# Designing a minibinder against the HycI peptidase

The target is hydrogenase maturation peptidase HycI from a Candidatus Bathyarchaeota archaeon.

Target sequence: MLMRCLSDWLRNYRRLVILGIGNPMRGDDRVGVEIVTLLRGRVPDKVKIIDCQTVPENFIGEIRRFSPSHVLMIDAAHFGGYPGEARLIKPEMISGISISTHNVPLSVLAEVIEKTVGAEVMLLAIQPRRIGFEEEMSVEARRSARKIAGVLLEVLSDEDI

Starting binder: METLNEFRETLKEIFKKHNVSFGDDEIVLKALAPDPDTGELKEYEVYFDPDSNSFEYEEIEED

Backbone model:
């Protein structure tokens, strides 16, 4: 299901920015950062990886400079799924989802990117089990991060998809 | 590339659309925009100022 959704969304992408969003000090809230760490150095040149941690709003200039057709945000979010569940969410559906971003809600950030960069934006949300300060990632989130990274690498390895 | 004024107006429209509350926490974004006199791309901190009820900016100094 996730691979098909990603493949459909990225079918004709030209340049992609992947934003890893999360707090490394808060359990499963690091999952977005973990996933981009797993991807680093393994994606095509038309894909740019940015480790945003908790401040994705600081990278709008860098995103604009890359001129992407698509931007994928990866973050932990409470969407009522099971721990480690991943879902590809349109920006307009982000409202009401618990977000790790401190100053700017992801729904707002997504629209800022859409309007000022001109890219299509999606959120790849992972349901956390725990996000306590200094907690380790749960087994579920760690397993999900590895699976998602593998799916992304597979989707991005075929330039004609 | 859009001008700094266009970027600020876009932010205002988006934040109003989403009913974003500007409490004690400052909202700051880093933006890249051409200098209106020279056309040189420069970085700015763009922040909401409750006194002016608008997004203000400061050029980020680079050495």
């Amino acid at each position: 299901m996730l691979m098909r959704c990603l493949s459909d969304w990225l079918r004709n992408y030209r340049r992609l920015v992947i934003l890893g969003i999360g707090n490394p000090m808060r359990g499963d809230d690091r999952v977005g950062v973990e996933i981009v760490t797993l991807l680093r150095g393994r994606v095509p040149d038309k894909v740019k990886i940015i480790d945003c941690q908790t401040v994705p709003e600081n990278f709008i200039g860098e995103i604009r400079r890359f001129s992407p057709s698509h931007v994928l945000m990866i973050d932990a979010a409470h969407f009522g799924g099971y721990p480690g569940e991943a879902r590809l969410i349109k920006p307009e559906m982000i409202s009401g989802i618990s977000i790790s971003t401190h100053n700017v809600p992801l729904s707002v950030l997504a629209e800022v990117i859409e309007k000022t960069v001109g890219a299509e934006v999606m959120l790849l949300a992972i349901q956390p089990r725990r996000i306590g300060f200094e907690e380790e990632m749960s087994v579920e989130a760690r397993r999900s991060a590895r699976k998602i990274a593998g799916v992304l690498l597979e989707v991005l390895s075929d330039e004609d998809i | 590339m859009e001008t700094l004024n266009e970027f600020r107006e876009t932010l205002k429209e988006i934040f109003k659309k989403h009913n974003v509350s500007f409490g004690d926490d400052e909202i700051v974004l880093k933006a890249l925009a051409p200098d209106p006199d020279t056309g040189e791309l420069k970085e700015y901190e763009v922040y909401f100022d409750p006194d002016s009820n608008s997004f203000e900016y400061e050029e980020i100094e680079e050495d």

All structures and binding effects here are computed predictions, not measurements.

## 1. V28I

The starting binder has no reliable pose, so its loop residue Val28 has no assignable contacts. In the prediction, V28I is a neutral change. The extra methylene leaves the pose unresolved, and the starting design stays.

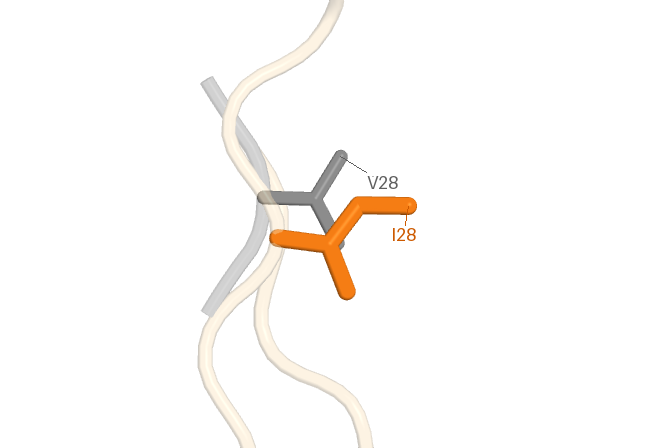
V28I, with no target residue near enough to draw; close-ups show old side chains in gray, new ones in orange and target residues in blue. Dashes in these pictures mark polar contacts in a single prediction; some don't hold up in repeat predictions, and the text doesn't count them.

## 2. E26P

Glu26, in the same binder loop, also lacks defined contacts. E26P is predicted to stabilize the complex and becomes the best design so far. Pro26 only brushes the target's Asn103, so the benefit may come from stiffening the loop or removing a charge.

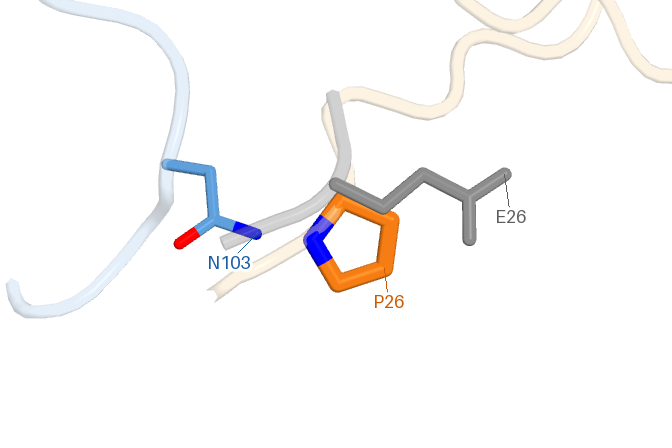
E26P beside target Asn103.

## 3. V28I/L29F/E62K

Val28 grazes the target's Glu57 and Asn58, Leu29 on the first strand rests against Glu57 and Ile60, and Glu62 has no lasting contact. The modelled grip tightens, and all three substitutions carry forward. Phe29 reaches target Val112 in place of Ile60, while binder Ile27 settles against Asn103 and Val104. Better hydrophobic coverage is a plausible cause, though no substitution is isolated.

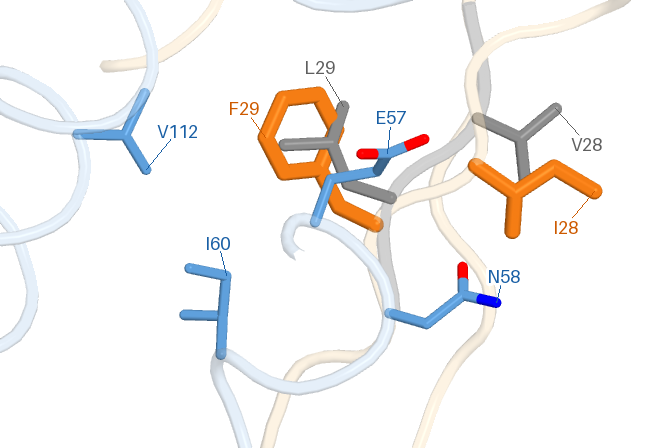
L29F and V28I with target Glu57, Asn58, Ile60 and Val112.

## 4. E2L/D25K/E43D/P50K

Glu2 pairs with the target's Arg64 and touches Thr116, Asp25 grazes Asn103, Glu43 pairs with Arg65, and Pro50 makes no steady contact. The binder shows a predicted gain in affinity, and all four are kept. Leu2 retains Thr116 but loses the salt bridge, while Asp43 preserves its own. These contacts do not explain the gain.

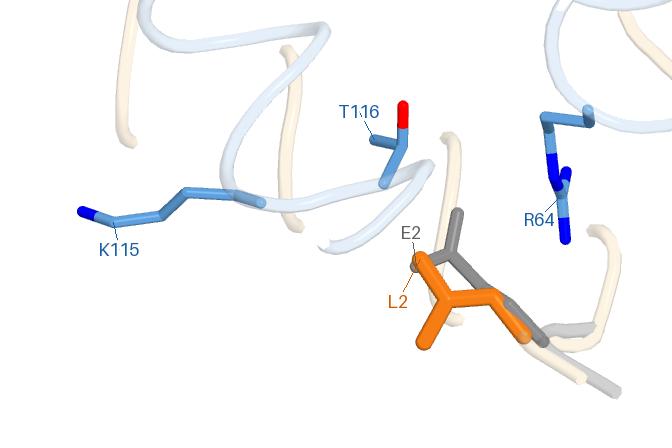
E2L near target Arg64, Lys115 and Thr116.

## 5. F29Q/A31V/D43I

Phe29 now lies against the target's Glu57, Val104 and Val112, Ala31 skims Gly61, and Asp43 pairs with Arg65. The computed result is a large setback. Gln29 hydrogen-bonds to Glu57's backbone but leaves both valines, Ile43 cannot form the salt bridge, and binder Lys30 loses its backbone bond to Glu57. New contacts elsewhere apparently fail to compensate.

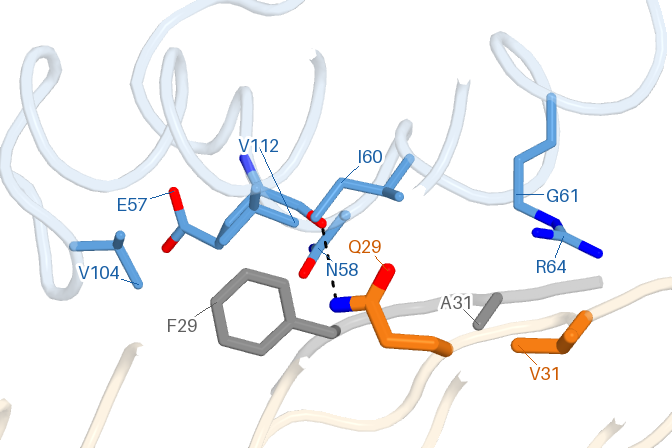
F29Q and A31V with target residues including Glu57, Ile60, Val104 and Val112.

## 6. L11I/I28E/A31G/L32N

Helix residue Leu11 contacts the target's Val112, while Ile28 and Ala31 touch the target only lightly. Leu32 nestles against Gly61, Arg64 and Arg65, with its backbone bonded to Arg64. The variant is predicted to destabilize the complex greatly. Ile11 hardly reaches Val112, and Asn32 trades packing for hydrogen bonds, probably a poor exchange. Glycine may also loosen the strand.

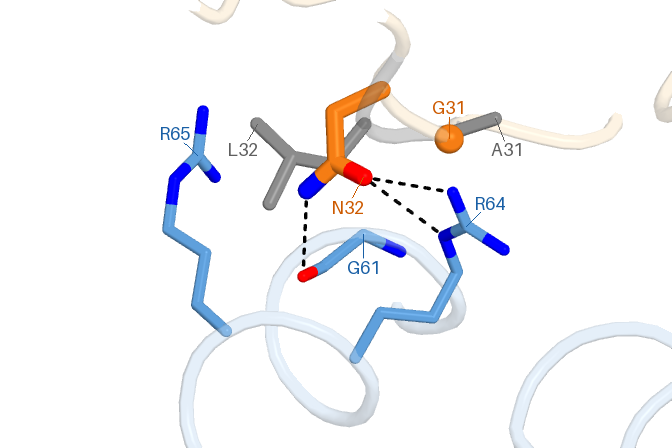
L32N and A31G with target Gly61, Arg64 and Arg65.

## 7. M1Y/L2D/K25N

Met1 leans on the target's Arg64, Leu2 on Thr116, and Lys25 skims Asn103. The predicted grip loosens. Tyr1 adds hydrogen bonds to Arg64 and reaches Thr116, but Asp2 and Asn25 lose touch with the target. Position 2 may prefer a nonpolar side chain.

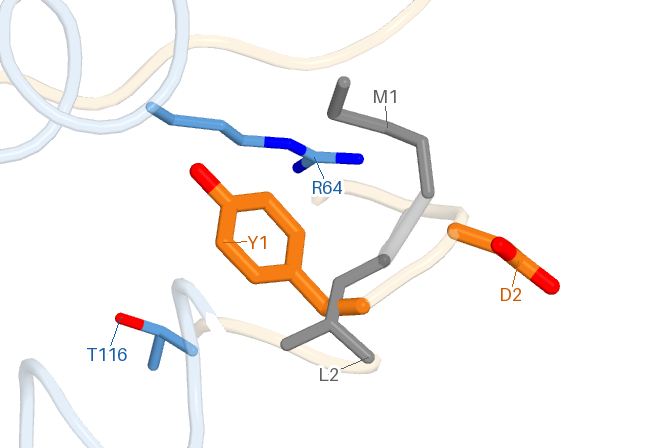
M1Y and L2D near target Arg64 and Thr116, with the old binder laid onto the new pose.

## 8. I14K/F15L/L32W

Ile14 sits against the target's Glu111, Val112 and Lys115, Phe15 covers Val108, and Leu32 lies by Gly61. Predicted affinity falls far below the best design so far, and no dependable pose remains. Lysine may put charge into a nonpolar contact, and tryptophan may be too bulky.

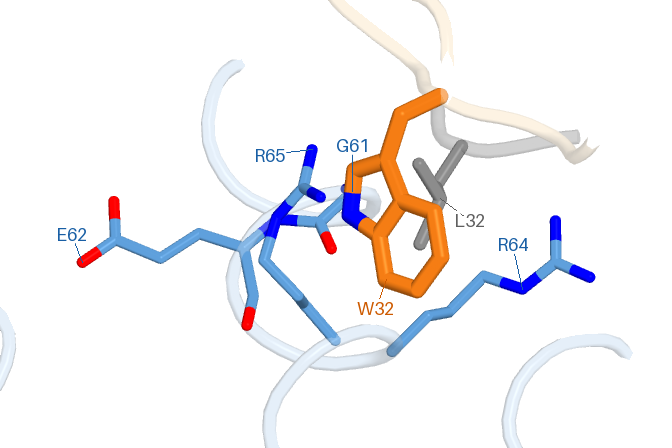
L32W laid onto the earlier pose, near target Gly61, Arg64 and Arg65.

## 9. T10F/K17Q/A31N/L32V

Thr10 contacts the target's Lys115 and Thr116, Lys17 forms a salt bridge with Glu111, and Ala31 and Leu32 face Gly61. The model gives a major setback, with no trustworthy pose. Glutamine cannot keep the ion pair, but any of the four could contribute.

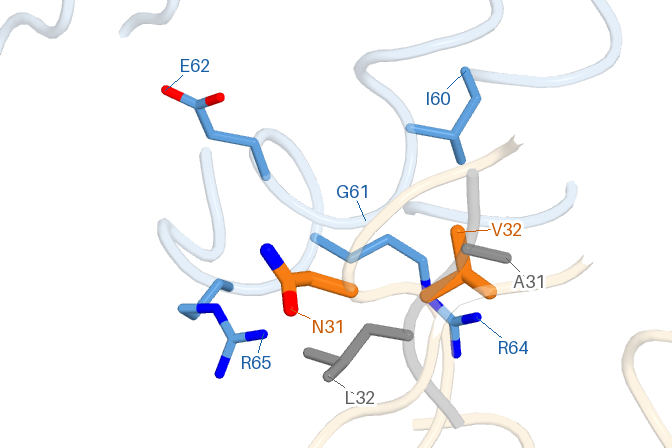
L32V and A31N laid onto the earlier pose, near target Ile60, Gly61, Arg64 and Arg65.

## 10. M1Q/K25H/I28Y

Met1 rests on the target's Arg64, while Lys25 grazes Asn103 and Ile28 grazes Glu57 and Asn58. This combination is expected to destabilize the complex. Gln1 scarcely reaches Arg64, His25 drifts off the target, and Tyr28 adds no contact. Losing methionine's packing may matter.

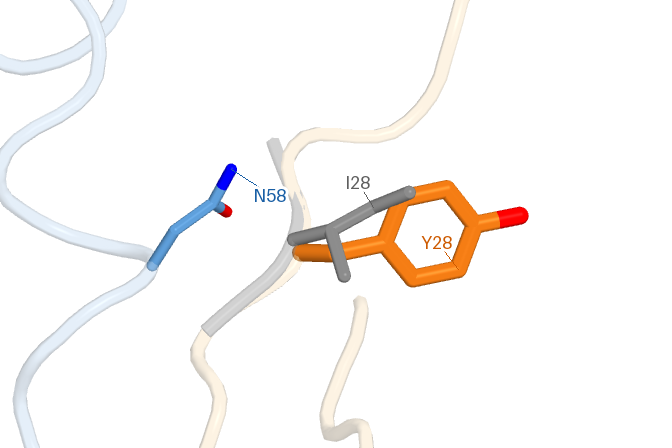
I28Y beside target Asn58.

## 11. K17R/V20S/L32F

Lys17 both packs and pairs with the target's Glu111, Val20 brushes Val108, and Leu32 touches Gly61 and both arginines. The computed grip weakens. Arg17 keeps only the salt bridge, and Phe32 no longer packs against Arg64. Similar chemistry seems to give a less snug fit.

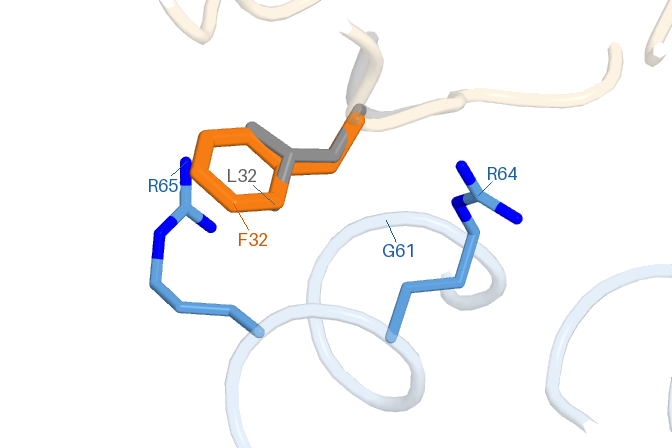
L32F with target Gly61, Arg64 and Arg65.

## 12. I14N/L32H/D43K

Ile14 and Leu32 pack against the target's helices, at Val112 and Gly61 respectively, and Asp43 pairs with Arg65. The binder suffers a large predicted loss in affinity, and its pose becomes uncertain. Two hydrophobic contacts turn polar, and Lys43 would probably repel Arg65.

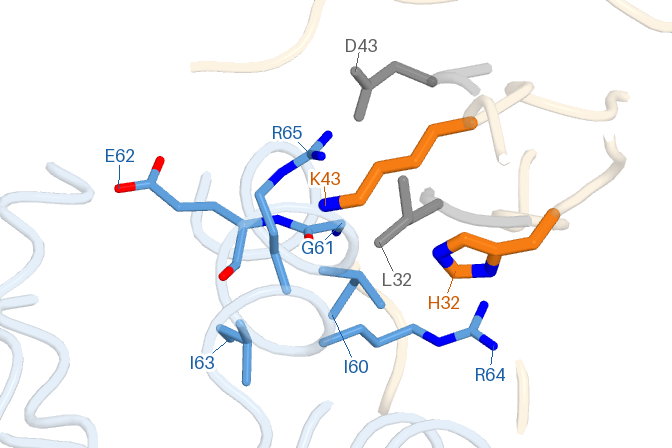
L32H and D43K laid onto the earlier pose, near target Gly61, Arg64 and Arg65.

## 13. F15R/V20L/P26E/L32N

Phe15 covers the target's Val108, which Val20 just touches. Pro26 has no steady contact, and Leu32 lies against Gly61 and the arginines. The forecast is a severe setback, without a credible pose. Arginine seems ill suited to Val108, and reverting Pro26 undoes an earlier gain.

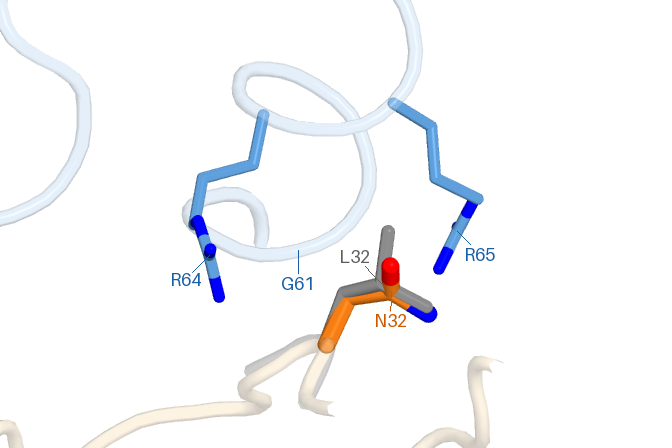
L32N near target Gly61, Arg64 and Arg65.

## 14. L2F/V20H/L32Y

Leu2 contacts the target's Thr116, Val20 skims Val108, and Leu32 spans Gly61, Arg64 and Arg65. The modelled complex becomes less stable. Phe2 adds Lys115 and a backbone bond to Arg64, while His20 shifts toward Asn103 and Pro105. Like Phe32, Tyr32 gives up packing on Arg64, which may outweigh the additions.

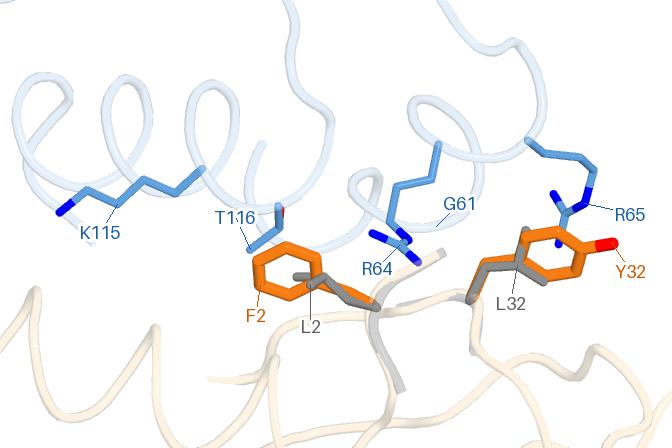
L32Y and L2F with target Gly61, Arg64, Arg65, Lys115 and Thr116.

## 15. I27L/K30F/L32V

Ile27 touches the target's Val104, Lys30 makes backbone hydrogen bonds with Glu57, Ile60 and Gly61, and Leu32 packs alongside. The predicted grip loosens sharply. Leu27 adds Asn103, but Phe30 loses the Ile60 bond, Val32 stops packing on Arg64, and binder His18 leaves Ser107. The strand probably sits less well.

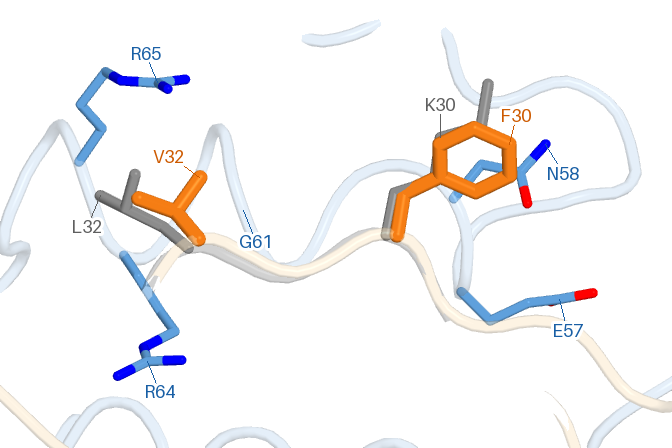
K30F and L32V with target Glu57, Asn58, Gly61, Arg64 and Arg65.

## 16. I27L/F29A/L32I

Ile27 and Phe29 share the target's Val104, Phe29 also reaches Glu57 and Val112, and Leu32 lies over Gly61. Computed affinity drops steeply, and the binder has no settled pose. Removing the aromatic ring likely leaves a gap, though the two leucine–isoleucine swaps could also hurt.

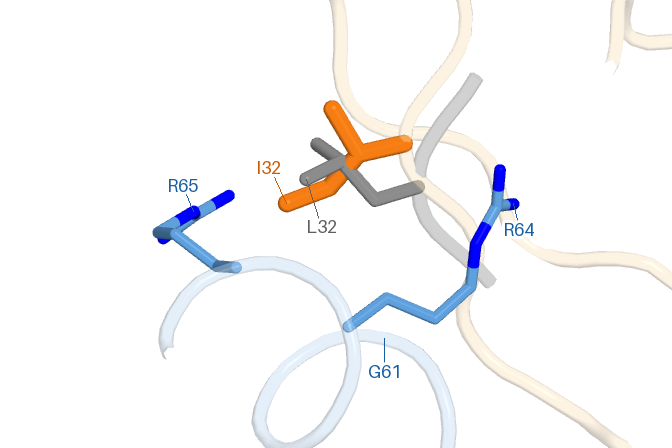
L32I near target Gly61, Arg64 and Arg65.

## 17. F7V/A31V/Y47W

Phe7 contacts the target's Ile60 and Thr116, Ala31 barely reaches Gly61, and Tyr47 has no lasting contact. The prediction is a large improvement, and this becomes the best design so far. Val31 now packs against Ile60 and binder Ile27 gains Glu57, while Val7 and Trp47 make no steady target contact.

Shrinking position 7 may let the strand-friendly Val31 take over Ile60. A31V also appeared in variant 5, with Phe7 present, and missed Ile60 there. Neither variant isolates it.

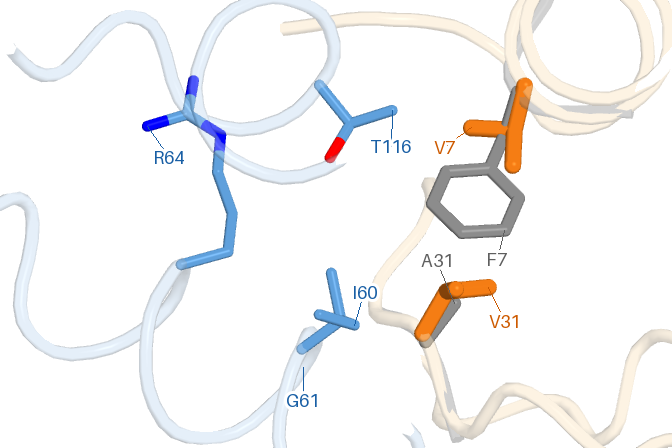
F7V and A31V with target Ile60, Gly61, Arg64 and Thr116.

## 18. I14V/F29Y/L32A/D43E

Ile14 touches the target's Val108, Glu111, Val112 and Lys115, and Phe29 touches Glu57 and Val112. Leu32 covers Gly61 and both arginines, and Asp43 pairs with Arg65. The variant is predicted to destabilize the complex strongly. Val14 loses Lys115, Tyr29 leaves Val112 for Ile60 and Val104, and Ala32 stops packing on either arginine. Glu43 keeps the salt bridge, so lost packing is the likelier cause.

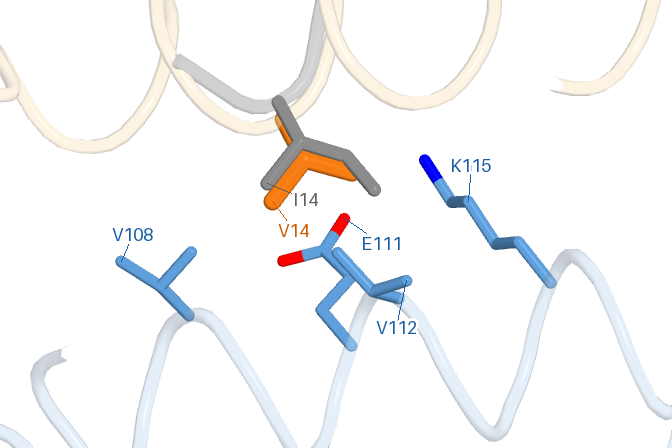
I14V with target Val108, Glu111, Val112 and Lys115.

## What this target wants

Variant 17 is the best overall, predicted to bind far better than the start and with a confidently modelled interface.

Final binder: MLTLNEVRETLKEIFKKHNVSFGDKPIIFKVLAPDPDTGELKDYEVWFDKDSNSFEYEEIEKD

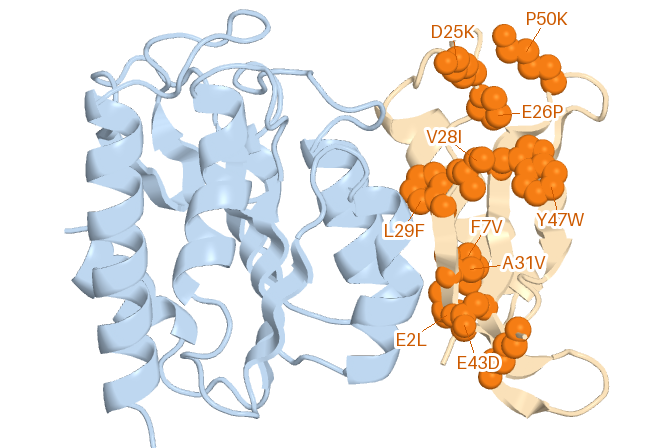
The final complex, with the target pale blue, the binder pale orange and side chains changed from the start as orange spheres.

The predictions favor hydrophobic residues on the binder's helix, with Leu11, Ile14 and Phe15 covering the target's Val108 and Val112. Beside them, binder Lys17 and His18 supply a salt bridge and a hydrogen bond to Glu111.

In the binder's loop and first strand, they favor proline at 26 and nonpolar Ile27, Phe29 and Val31, which together cover target Val104, Val112 and Ile60. Binder Lys30 anchors the strand through backbone bonds to Glu57, Ile60 and Gly61. Leucine suits position 32, against Gly61, Arg64 and Arg65: every variant replacing it fared worse, though always with other substitutions. An acid at 43 pairs with Arg65, and nonpolar Met1 and Leu2 rest on Arg64 and Thr116.

The predictions argue against polar or smaller residues at 14, 15, 29 and 32, aromatic rings at 32, and losing the negative charge at 43. Extra hydrogen bonds did not rescue variants that gave up this packing.